A nanobody against a tetrahydromethanopterin synthesis protein

A protein surface that mixes hydrocarbon side chains, exposed backbone and charged groups poses a problem of matching. A binder has to cover the nonpolar parts while replacing the hydrogen bonds to water that the polar parts give up. In this case the surface belonged to a tetrahydromethanopterin synthesis protein from Pseudomonadota, and the binder was a nanobody. All structures and binding effects described here were computed estimates that would need to be confirmed by experiment.

Target sequence: MPLIHECVVTTLSPEGRPHIAPLGLIEEHGFWIAAPFRPSSTLFNLTHNPKATASFTDDARIFAGLVAGQRNWPLTDIEGWPAPRLSAALAHAELIVARVEEHELRPRFFCRVRRIESHRAFLGMNRARAAVLEAAILATRLDMLPREKIESELAYLQIAIDKTAGDAEREAWNMVMEKIDAYKERAEKCASR

Starting nanobody: EVQLVESGGGLVQAGGSLRLSCAASGSNFDTYVRRWYRQAPGKQRELVASISRYGSTAYVDSVKGRFTISRDNAENTLYLQMNSLKPEDTAVYYCWDYGFGGEGRSYWGQGTQVTVSS

Predicted starting complex, target first:
């Protein structure tokens, strides 16, 4: 299994309008591969604009917010490059699509990394931030997993929240839980019909 | 190296139609995305339309419903069908390609003049 970089990717419409989304970039054979699902704004934008920016952040609220539908996160222009980065990025990578492998559901965009730049220090790993990321991933797969498995995973992740979360991490956790709770309520109503 | 040659420009009355062509030639031609741009006197060059290697299209609002971008892969030719032309469409129209290579390169044509008389 290849290494996956969990980041936030800025893509551009043909007119140059930015769109951000969380995306795992697959590191394989000297490329970083974006594989967005059909349909998505990320896919449309990459299809029409080969330049993108990966932002690496430790702010769990951004990942949680994006999964919960909040997309208004501050962006900072990069000199000499059309796709801005997250203002919160600790580092960014400038991506250029060099090859595309077609697929009915998840085309694979093989990106060359032009440049990586650091902006702020990484102050170490935090278990609550990792737990928020795992919970956000679960929140995108609620249709694919048994309820008992979801509950078991969340109970385990809650331990990291209880022991190591600050205010920002608790806020992020609550955003993800709200989305999961809303799904459970909709699923309960549909099952009772 | 890719060379792009536009043709089909000219003078037309408002409400008329023109079809622009862009013939692409060169070894190892493999396009990712192709676009038409235009530049009116005293203005910056602007996107008109874009077409992906998959056939997905995009247009600026001012030309939606009037212009159609298309391609013929067998002839390596890009087209722009321009209907219901307006005087504000007067510009030099440029073909643009982004093609695959070691680093990915863009190529520009030399342009073709479109003049729409009122």
């Amino acid at each position: 299994m290849p290494l996956i970089h969990e980041c936030v990717v800025t893509t551009l419409s043909p007119e140059g309008r930015p769109h951000i989304a969380p995306l795992g970039l697959i590191e394989e054979h000297g490329f970083w591969i974006a594989a967005p699902f059909r349909p998505s704004s990320t896919l449309f934008n990459l299809t029409h604009n080969p330049k993108a920016t990966a932002s690496f952040t430790d702010d769990a609220r951004i990942f949680a917010g994006l999964v919960a539908g909040q997309r208004n996160w501050p962006l900072t222009d990069i000199e000499g490059w059309p796709a801005p980065r997250l203002s919160a990025a600790l580092a960014h990578a400038e991506l250029i699509v060099a090859r595309v492998e077609e697929h009915e559901l998840r085309p694979r965009f093989f990106c060359r990394v032009r440049r990586i730049e650091s902006h702020r220090a990484f102050l170490g790993m935090n278990r609550a931030r990792a737990a928020v990321l795992e919970a956000a991933i679960l929140a995108t797969r609620l249709d694919m997993l048994p309820r008992e498995k979801i509950e078991s995973e969340l109970a385990y992740l809650q331990i990291a929240i209880d022991k190591t979360a600050g205010d920002a991490e608790r806020e992020a956790w609550n955003m993800v839980m709200e989305k999961i709770d809303a799904y459970k309520e909709r699923a309960e109503k549909c099952a009772s019909r | 190296e890719v060379q792009l040659v536009e043709s089909g420009g000219g003078l037309v009355q408002a409400g008329g139609s023109l079809r622009l062509s862009c013939a692409a030639s060169g070894s190892n031609f493999d396009t990712y995305v192709r676009r038409w741009y235009r530049q009116a006197p005293g203005k910056q060059r602007e996107l008109v339309a874009s077409i992906s290697r998959y056939g997905s299209t995009a247009y600026v609002d001012s030309v939606k419903g009037r212009f159609t971008i298309s391609r013929d892969n067998a002839e390596n030719t890009l087209y722009l069908q321009m209907n219901s032309l307006k005087p504000e469409d007067t510009a030099v129209y440029y073909c643009w390609d982004y093609g695959f290579g070691g680093e990915g390169r863009s190529y520009w044509g030399q342009g073709t003049q479109v003049t729409v008389s009122s």

Residues are numbered sequentially along each chain, without an antibody numbering scheme. The site joined a helical stretch of the target, including Leu46, Thr47 and His48, to a strand running from Ile96 to Val100, with loop residues such as Pro50 and Glu102 nearby. The nanobody's CDR1 and CDR2 loops met the helix and reached across to the strand, while CDR3 lay along the strand. Each variant was made from the running best and compared with it.

Our model suggested that F100K hindered recognition of the target. The binder's Phe100, in CDR3, had rested against target Val97, Ala98 and Arg99, whereas lysine held no lasting contact. A flexible, positively charged side chain was probably a poor match for a nonpolar patch flanked by an arginine. The starting design was retained.

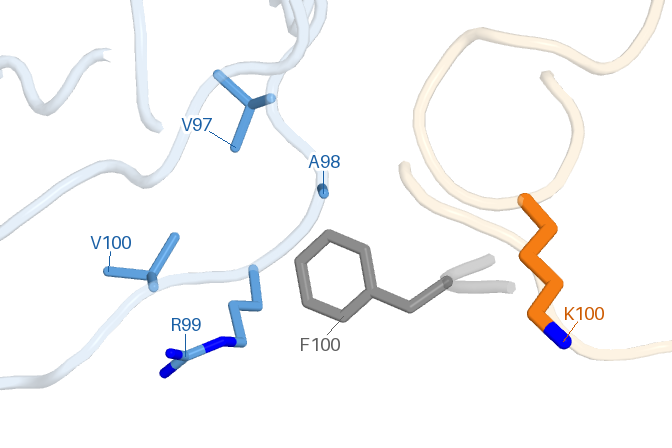
F100K beside target Val97, Ala98, Arg99 and Val100, with the old side chain gray, the new one orange and target residues blue. These views use one predicted model apiece and draw its polar contacts as dashes; only those that persist from model to model count as bonds in the text.

With F100L, the binder's predicted affinity rose. Leucine gave up the contact with target Arg99 but stayed against Val97 and Ala98. Elsewhere, binder Ser52 came against target His48, and binder Arg53 formed a salt bridge with target Glu102. Taken with the lysine result, this suggested that position 100 needed nonpolar character but no ring, and that a smaller side chain might let the other loops settle. F100L was carried forward.

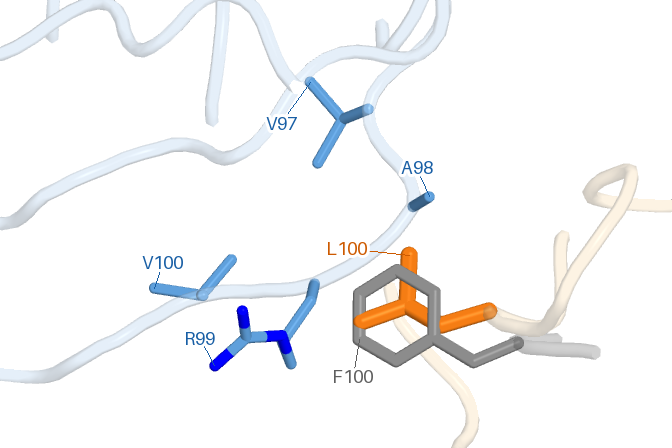
F100L with target Val97, Ala98, Arg99 and Val100.

The Y32G/V33S variant was predicted to bind far worse, and it could not be placed reliably on the target. In CDR1, Tyr32 had donated a hydrogen bond to the backbone of target Leu46 and spanned a largely nonpolar surface including Pro50, Val97, Val100 and Phe109. Its neighbor Val33 had leaned on target His48. Both substitutions removed nonpolar bulk, so the loss could not be assigned to either alone. The variant was dropped.

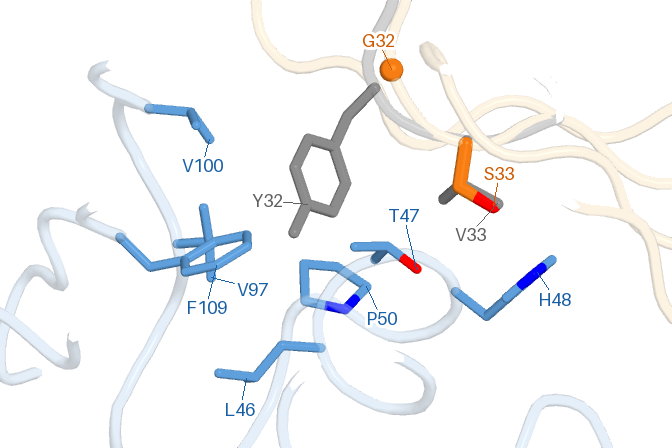
Y32G/V33S laid onto the earlier pose, with target Leu46, Thr47, His48, Pro50 and Val97.

For variant S52N, computed affinity was higher than for the running best. Serine in this CDR2 position had simply touched target Thr47 and His48. Asparagine kept that contact and added hydrogen bonds to both residues, including the Thr47 backbone. Its amide, which reaches farther than a serine hydroxyl and can both donate and accept, seemed well suited to this polar end of the helix. Although binder Ser50 lost its hold on target Pro14 and His48, S52N joined the running best.

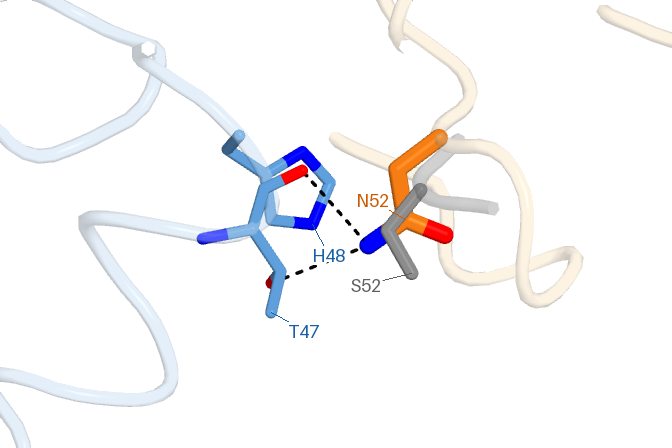
S52N with target Thr47 and His48.

The model suggested that Y32V weakened recognition. Valine touched only target Thr47, forfeiting the tyrosine's hydrogen bond to Leu46 and its contacts with Pro50, Val97 and Val100. New contacts elsewhere, such as a hydrogen bond from binder Tyr54 to target Arg38, did not compensate. Valine was probably too short to bridge helix and strand, and Tyr32 stayed.

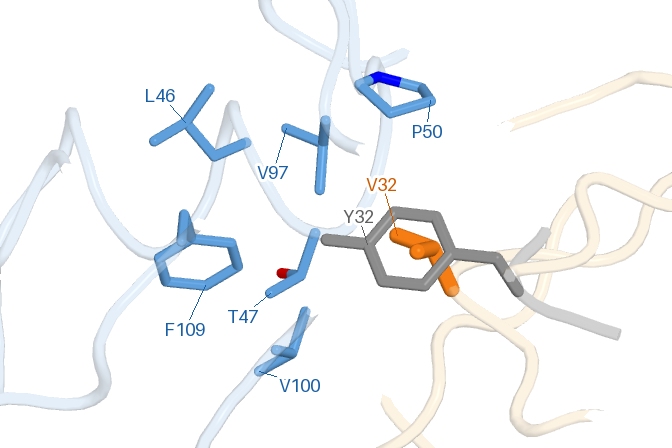
Y32V with target Leu46, Thr47, Pro50, Val97, Val100 and Phe109.

When the binder was modified by Y32P/S56A, its expected affinity fell sharply and no dependable binding arrangement emerged. Proline lacked the reach of Tyr32 and would also have constrained the CDR1 backbone. Alanine removed the hydroxyl of CDR2 Ser56, a residue that had hydrogen-bonded to target His48. Either change could have contributed, and neither was kept.

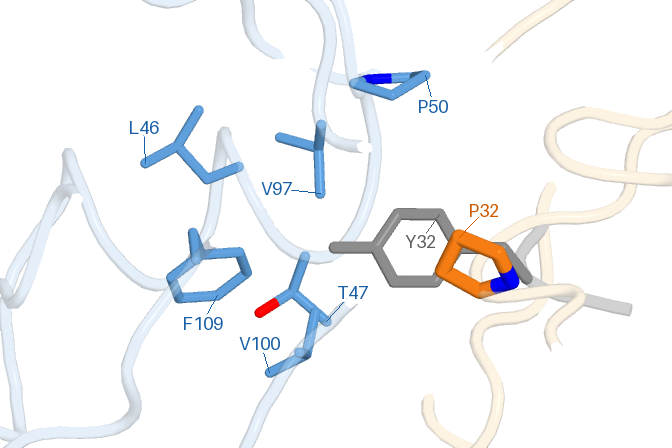
Y32P with target Leu46, Thr47, Pro50, Val97, Val100 and Phe109.

The S56E/Y98F variant bound better in the prediction. Glu56 hydrogen-bonded to target His48 through its backbone, so a serine hydroxyl was evidently dispensable there. In CDR3, Phe98 preserved the tyrosine's contacts with target Pro50 and Ile96 but lost its hydrogen bond to the Val97 backbone. Binder Ser50 regained its bond to target His48, while binder Tyr32 and Arg53 came against target Leu46 and Val100, respectively. The gain may have come from these adjustments, but the two substitutions were not separated. Both were carried forward.

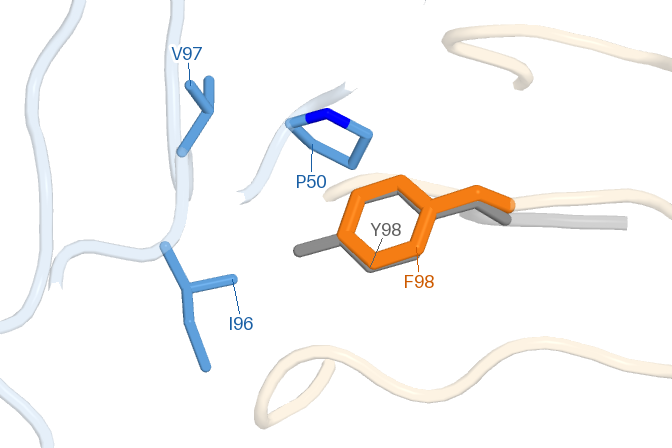
Y98F with target Pro50, Ile96 and Val97.

Variant R35Y/F98T had a much lower predicted affinity than the running best, and its position on the target was uncertain. Binder Arg35, in CDR1, had hydrogen-bonded to the backbone of target His48 and to Asn49, an arrangement that a rigid phenol would struggle to copy. Threonine also removed the ring that had covered target Pro50 and Ile96. With a polar and a nonpolar contact altered together, the cause remained open, and the variant was discarded.

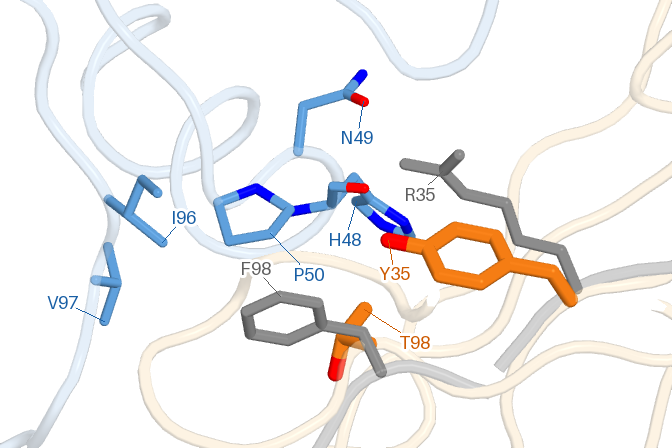
R35Y/F98T laid onto the earlier pose, with target His48, Asn49, Pro50, Ile96 and Val97.

According to the model, G102H left recognition about the same. The backbone of binder Gly102, in CDR3, had hydrogen-bonded to target Arg112, while histidine made no persistent contact. That bond therefore seemed to contribute little, or its loss was offset in a way the contacts did not show. Glycine was retained.

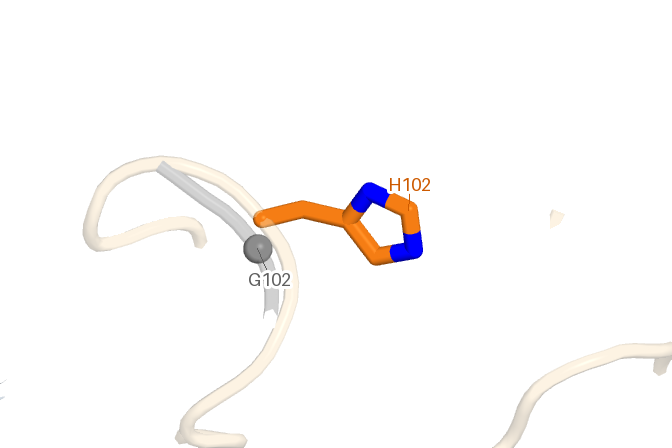
G102H, with no target residue close enough to be drawn.

Upon the substitutions R53T/Y59F, modelled affinity fell. Binder Arg53, in CDR2, had lain against target Val100 and paired its charge with Glu102, and threonine did neither. Position 59 only grazed target Glu15, whether it held tyrosine or phenylalanine. The lost arginine was thus the likelier cause, although this pair alone could not establish it. The running best was unchanged.

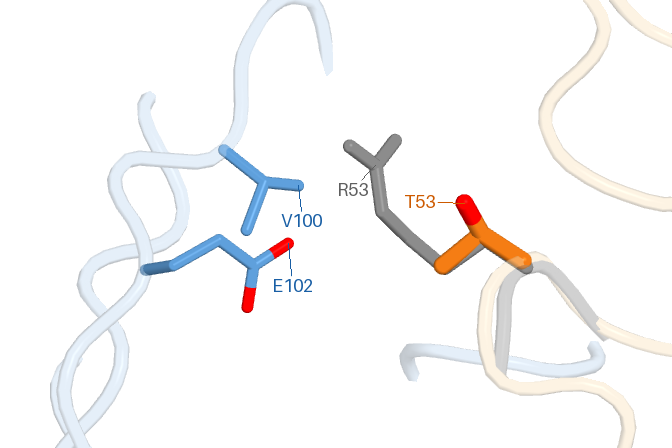
R53T with target Val100 and Glu102.

The N52F/Y54A variant was expected to bind far worse, and the model found no convincing way to seat it. Phenylalanine put a large ring, unable to form conventional hydrogen bonds, where Asn52 had fitted against target Thr47 and His48. Alanine removed the CDR2 tyrosine that had touched target Thr47 and hydrogen-bonded to Glu102. Crowding at one position and a gap at the other were both plausible causes. Neither substitution was adopted.

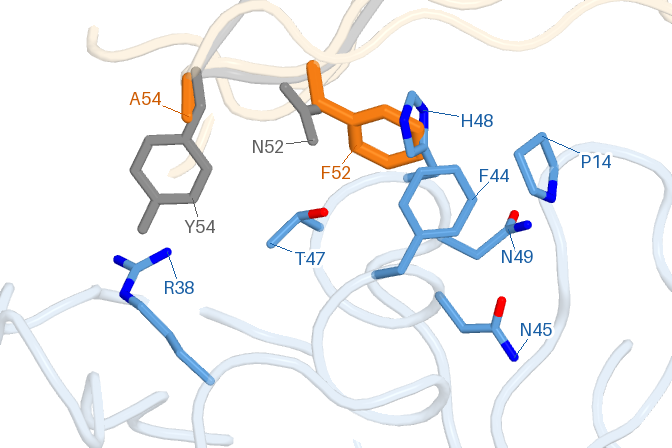
N52F/Y54A laid onto the earlier pose, with target Arg38, Phe44, Thr47 and His48.

For variant V33Q, predicted affinity was far below that of the running best. Where valine had merely rested on target His48, glutamine added hydrogen bonds to that residue and to the backbone of Thr47. However, binder Tyr32 lost contact with target Leu46 and Val100, and binder Glu56 lost its backbone bond to His48. The longer side chain may have gained its bonds by displacing its neighbors, and burying an amide also carries a cost in lost hydration. Added hydrogen bonds were no guarantee of a better interface, and Val33 stayed.

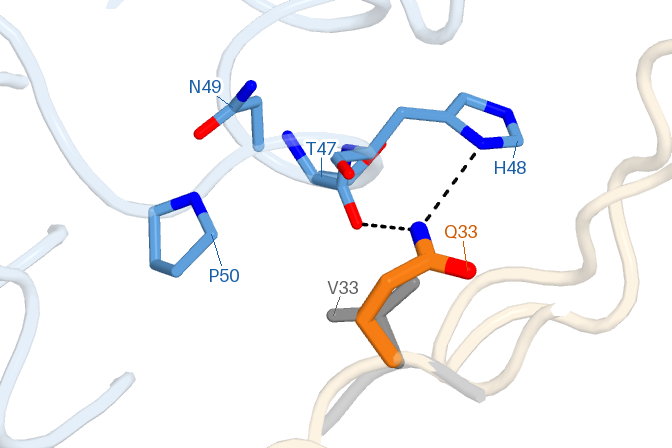
V33Q with target Thr47, His48, Asn49 and Pro50.

Our model suggested that Y32W/N52H severely hindered recognition, leaving the complex without a well-defined geometry. Tryptophan enlarged the side chain lying between the target's helix and strand, and histidine replaced the amide beside target Thr47 and His48 with a ring. Both may have been too bulky, but their effects could not be told apart. The variant was set aside.

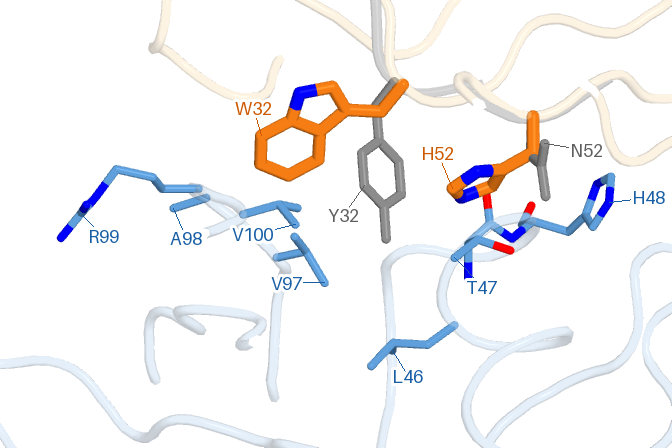
Y32W/N52H laid onto the earlier pose, with target Leu46, Thr47, His48, Val97 and Val100.

With R53V, the binder's computed affinity dropped steeply. Valine only brushed target Thr47, and both the contact with Val100 and the salt bridge to Glu102 disappeared. This single substitution supported the reading of the earlier threonine variant, that the site favored the length and charge of arginine. The contacts did not explain why this loss was the larger one. Arg53 was kept.

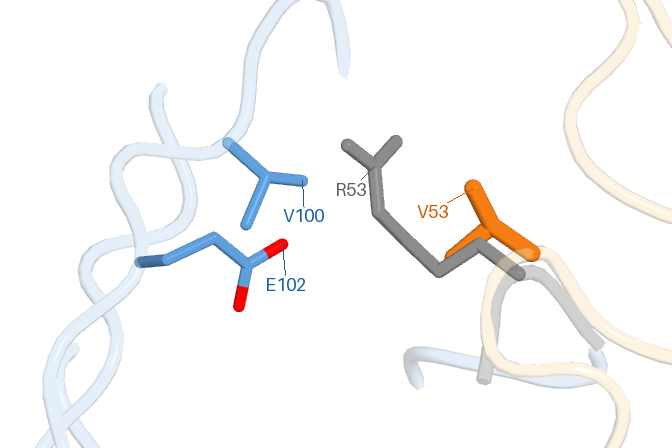
R53V with target Val100 and Glu102.

The R35Y variant was predicted to bind much worse, with no trustworthy placement on the target. This substitution was therefore damaging even with Phe98 intact, and the earlier pair said little about F98T. The likely reason was loss of the guanidinium group's hydrogen bonds to target His48 and Asn49, perhaps compounded by a poorly fitting ring. Arg35 remained.

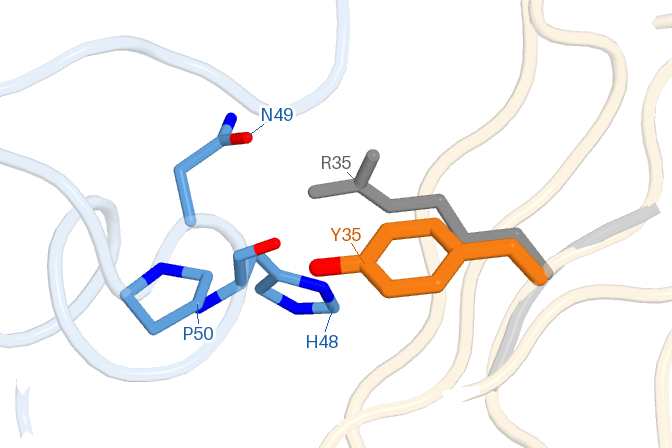
R35Y laid onto the earlier pose, with target His48, Asn49 and Pro50.

Variant Y32L/G104P showed higher predicted affinity than the running best. Leucine gave up the tyrosine's contacts with target Leu46, Val100 and Phe109 but, unlike valine, still reached Pro50 and Val97 as well as Thr47. In CDR3, Gly104 had scarcely met target Ile96, whereas proline nestled against Ile96, Val97, Ala98 and Arg112. Binder Gly101 also gained a backbone-to-backbone hydrogen bond with target Ala98, and binder Glu56 came against target Phe44. Proline may have stiffened the loop while adding nonpolar surface, but leucine could have been either helpful or merely tolerated. Both were carried forward.

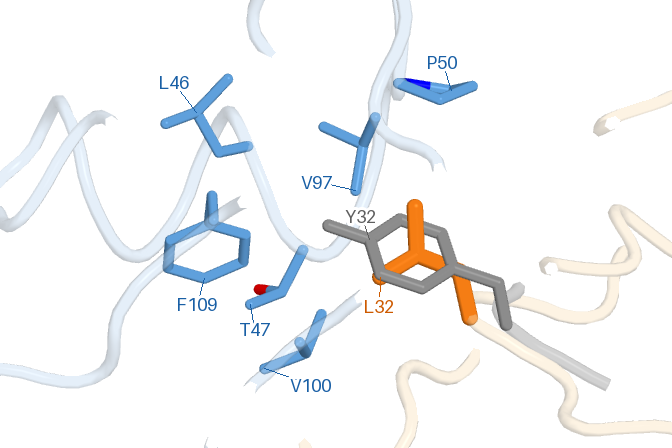
Y32L with target Leu46, Thr47, Pro50, Val97, Val100 and Phe109.

The best design overall therefore carried Y32L/S52N/S56E/Y98F/F100L/G104P. It was predicted to bind far better than the starting nanobody, and its interface was modelled with confidence.

Final nanobody: EVQLVESGGGLVQAGGSLRLSCAASGSNFDTLVRRWYRQAPGKQRELVASINRYGETAYVDSVKGRFTISRDNAENTLYLQMNSLKPEDTAVYYCWDFGLGGEPRSYWGQGTQVTVSS

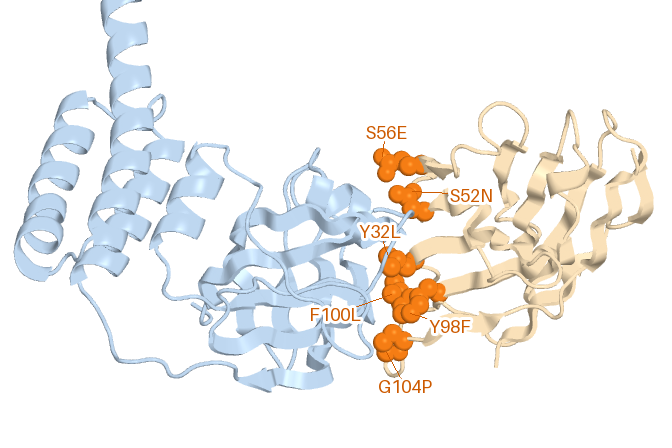
The final complex, with the target pale blue, the binder pale orange and the side chains that differ from the start as orange spheres.

The predictions favored a binder that treated the polar and nonpolar parts of this site differently. Around target Thr47, His48 and Asn49, they favored hydrogen bonds from binder Arg35 and a compact Asn52, with a small nonpolar Val33 alongside. Target Glu102 was best met by the long, positive Arg53, accompanied by Tyr54. Over target Pro50 and the strand from Ile96 to Ala98, the preferred designs placed nonpolar binder side chains: phenylalanine at 98, leucine at 100 and, in combination, proline at 104 and leucine at 32. Position 32 appeared to need enough reach to span helix and strand, which tyrosine also supplied. The predictions argued against lysine at 100, glutamine at 33, tyrosine at 35 and short side chains at 32 or 53. Less certainly, since these were tried only in pairs, they also disfavored rings at 52, tryptophan at 32 and removal of the ring at 54.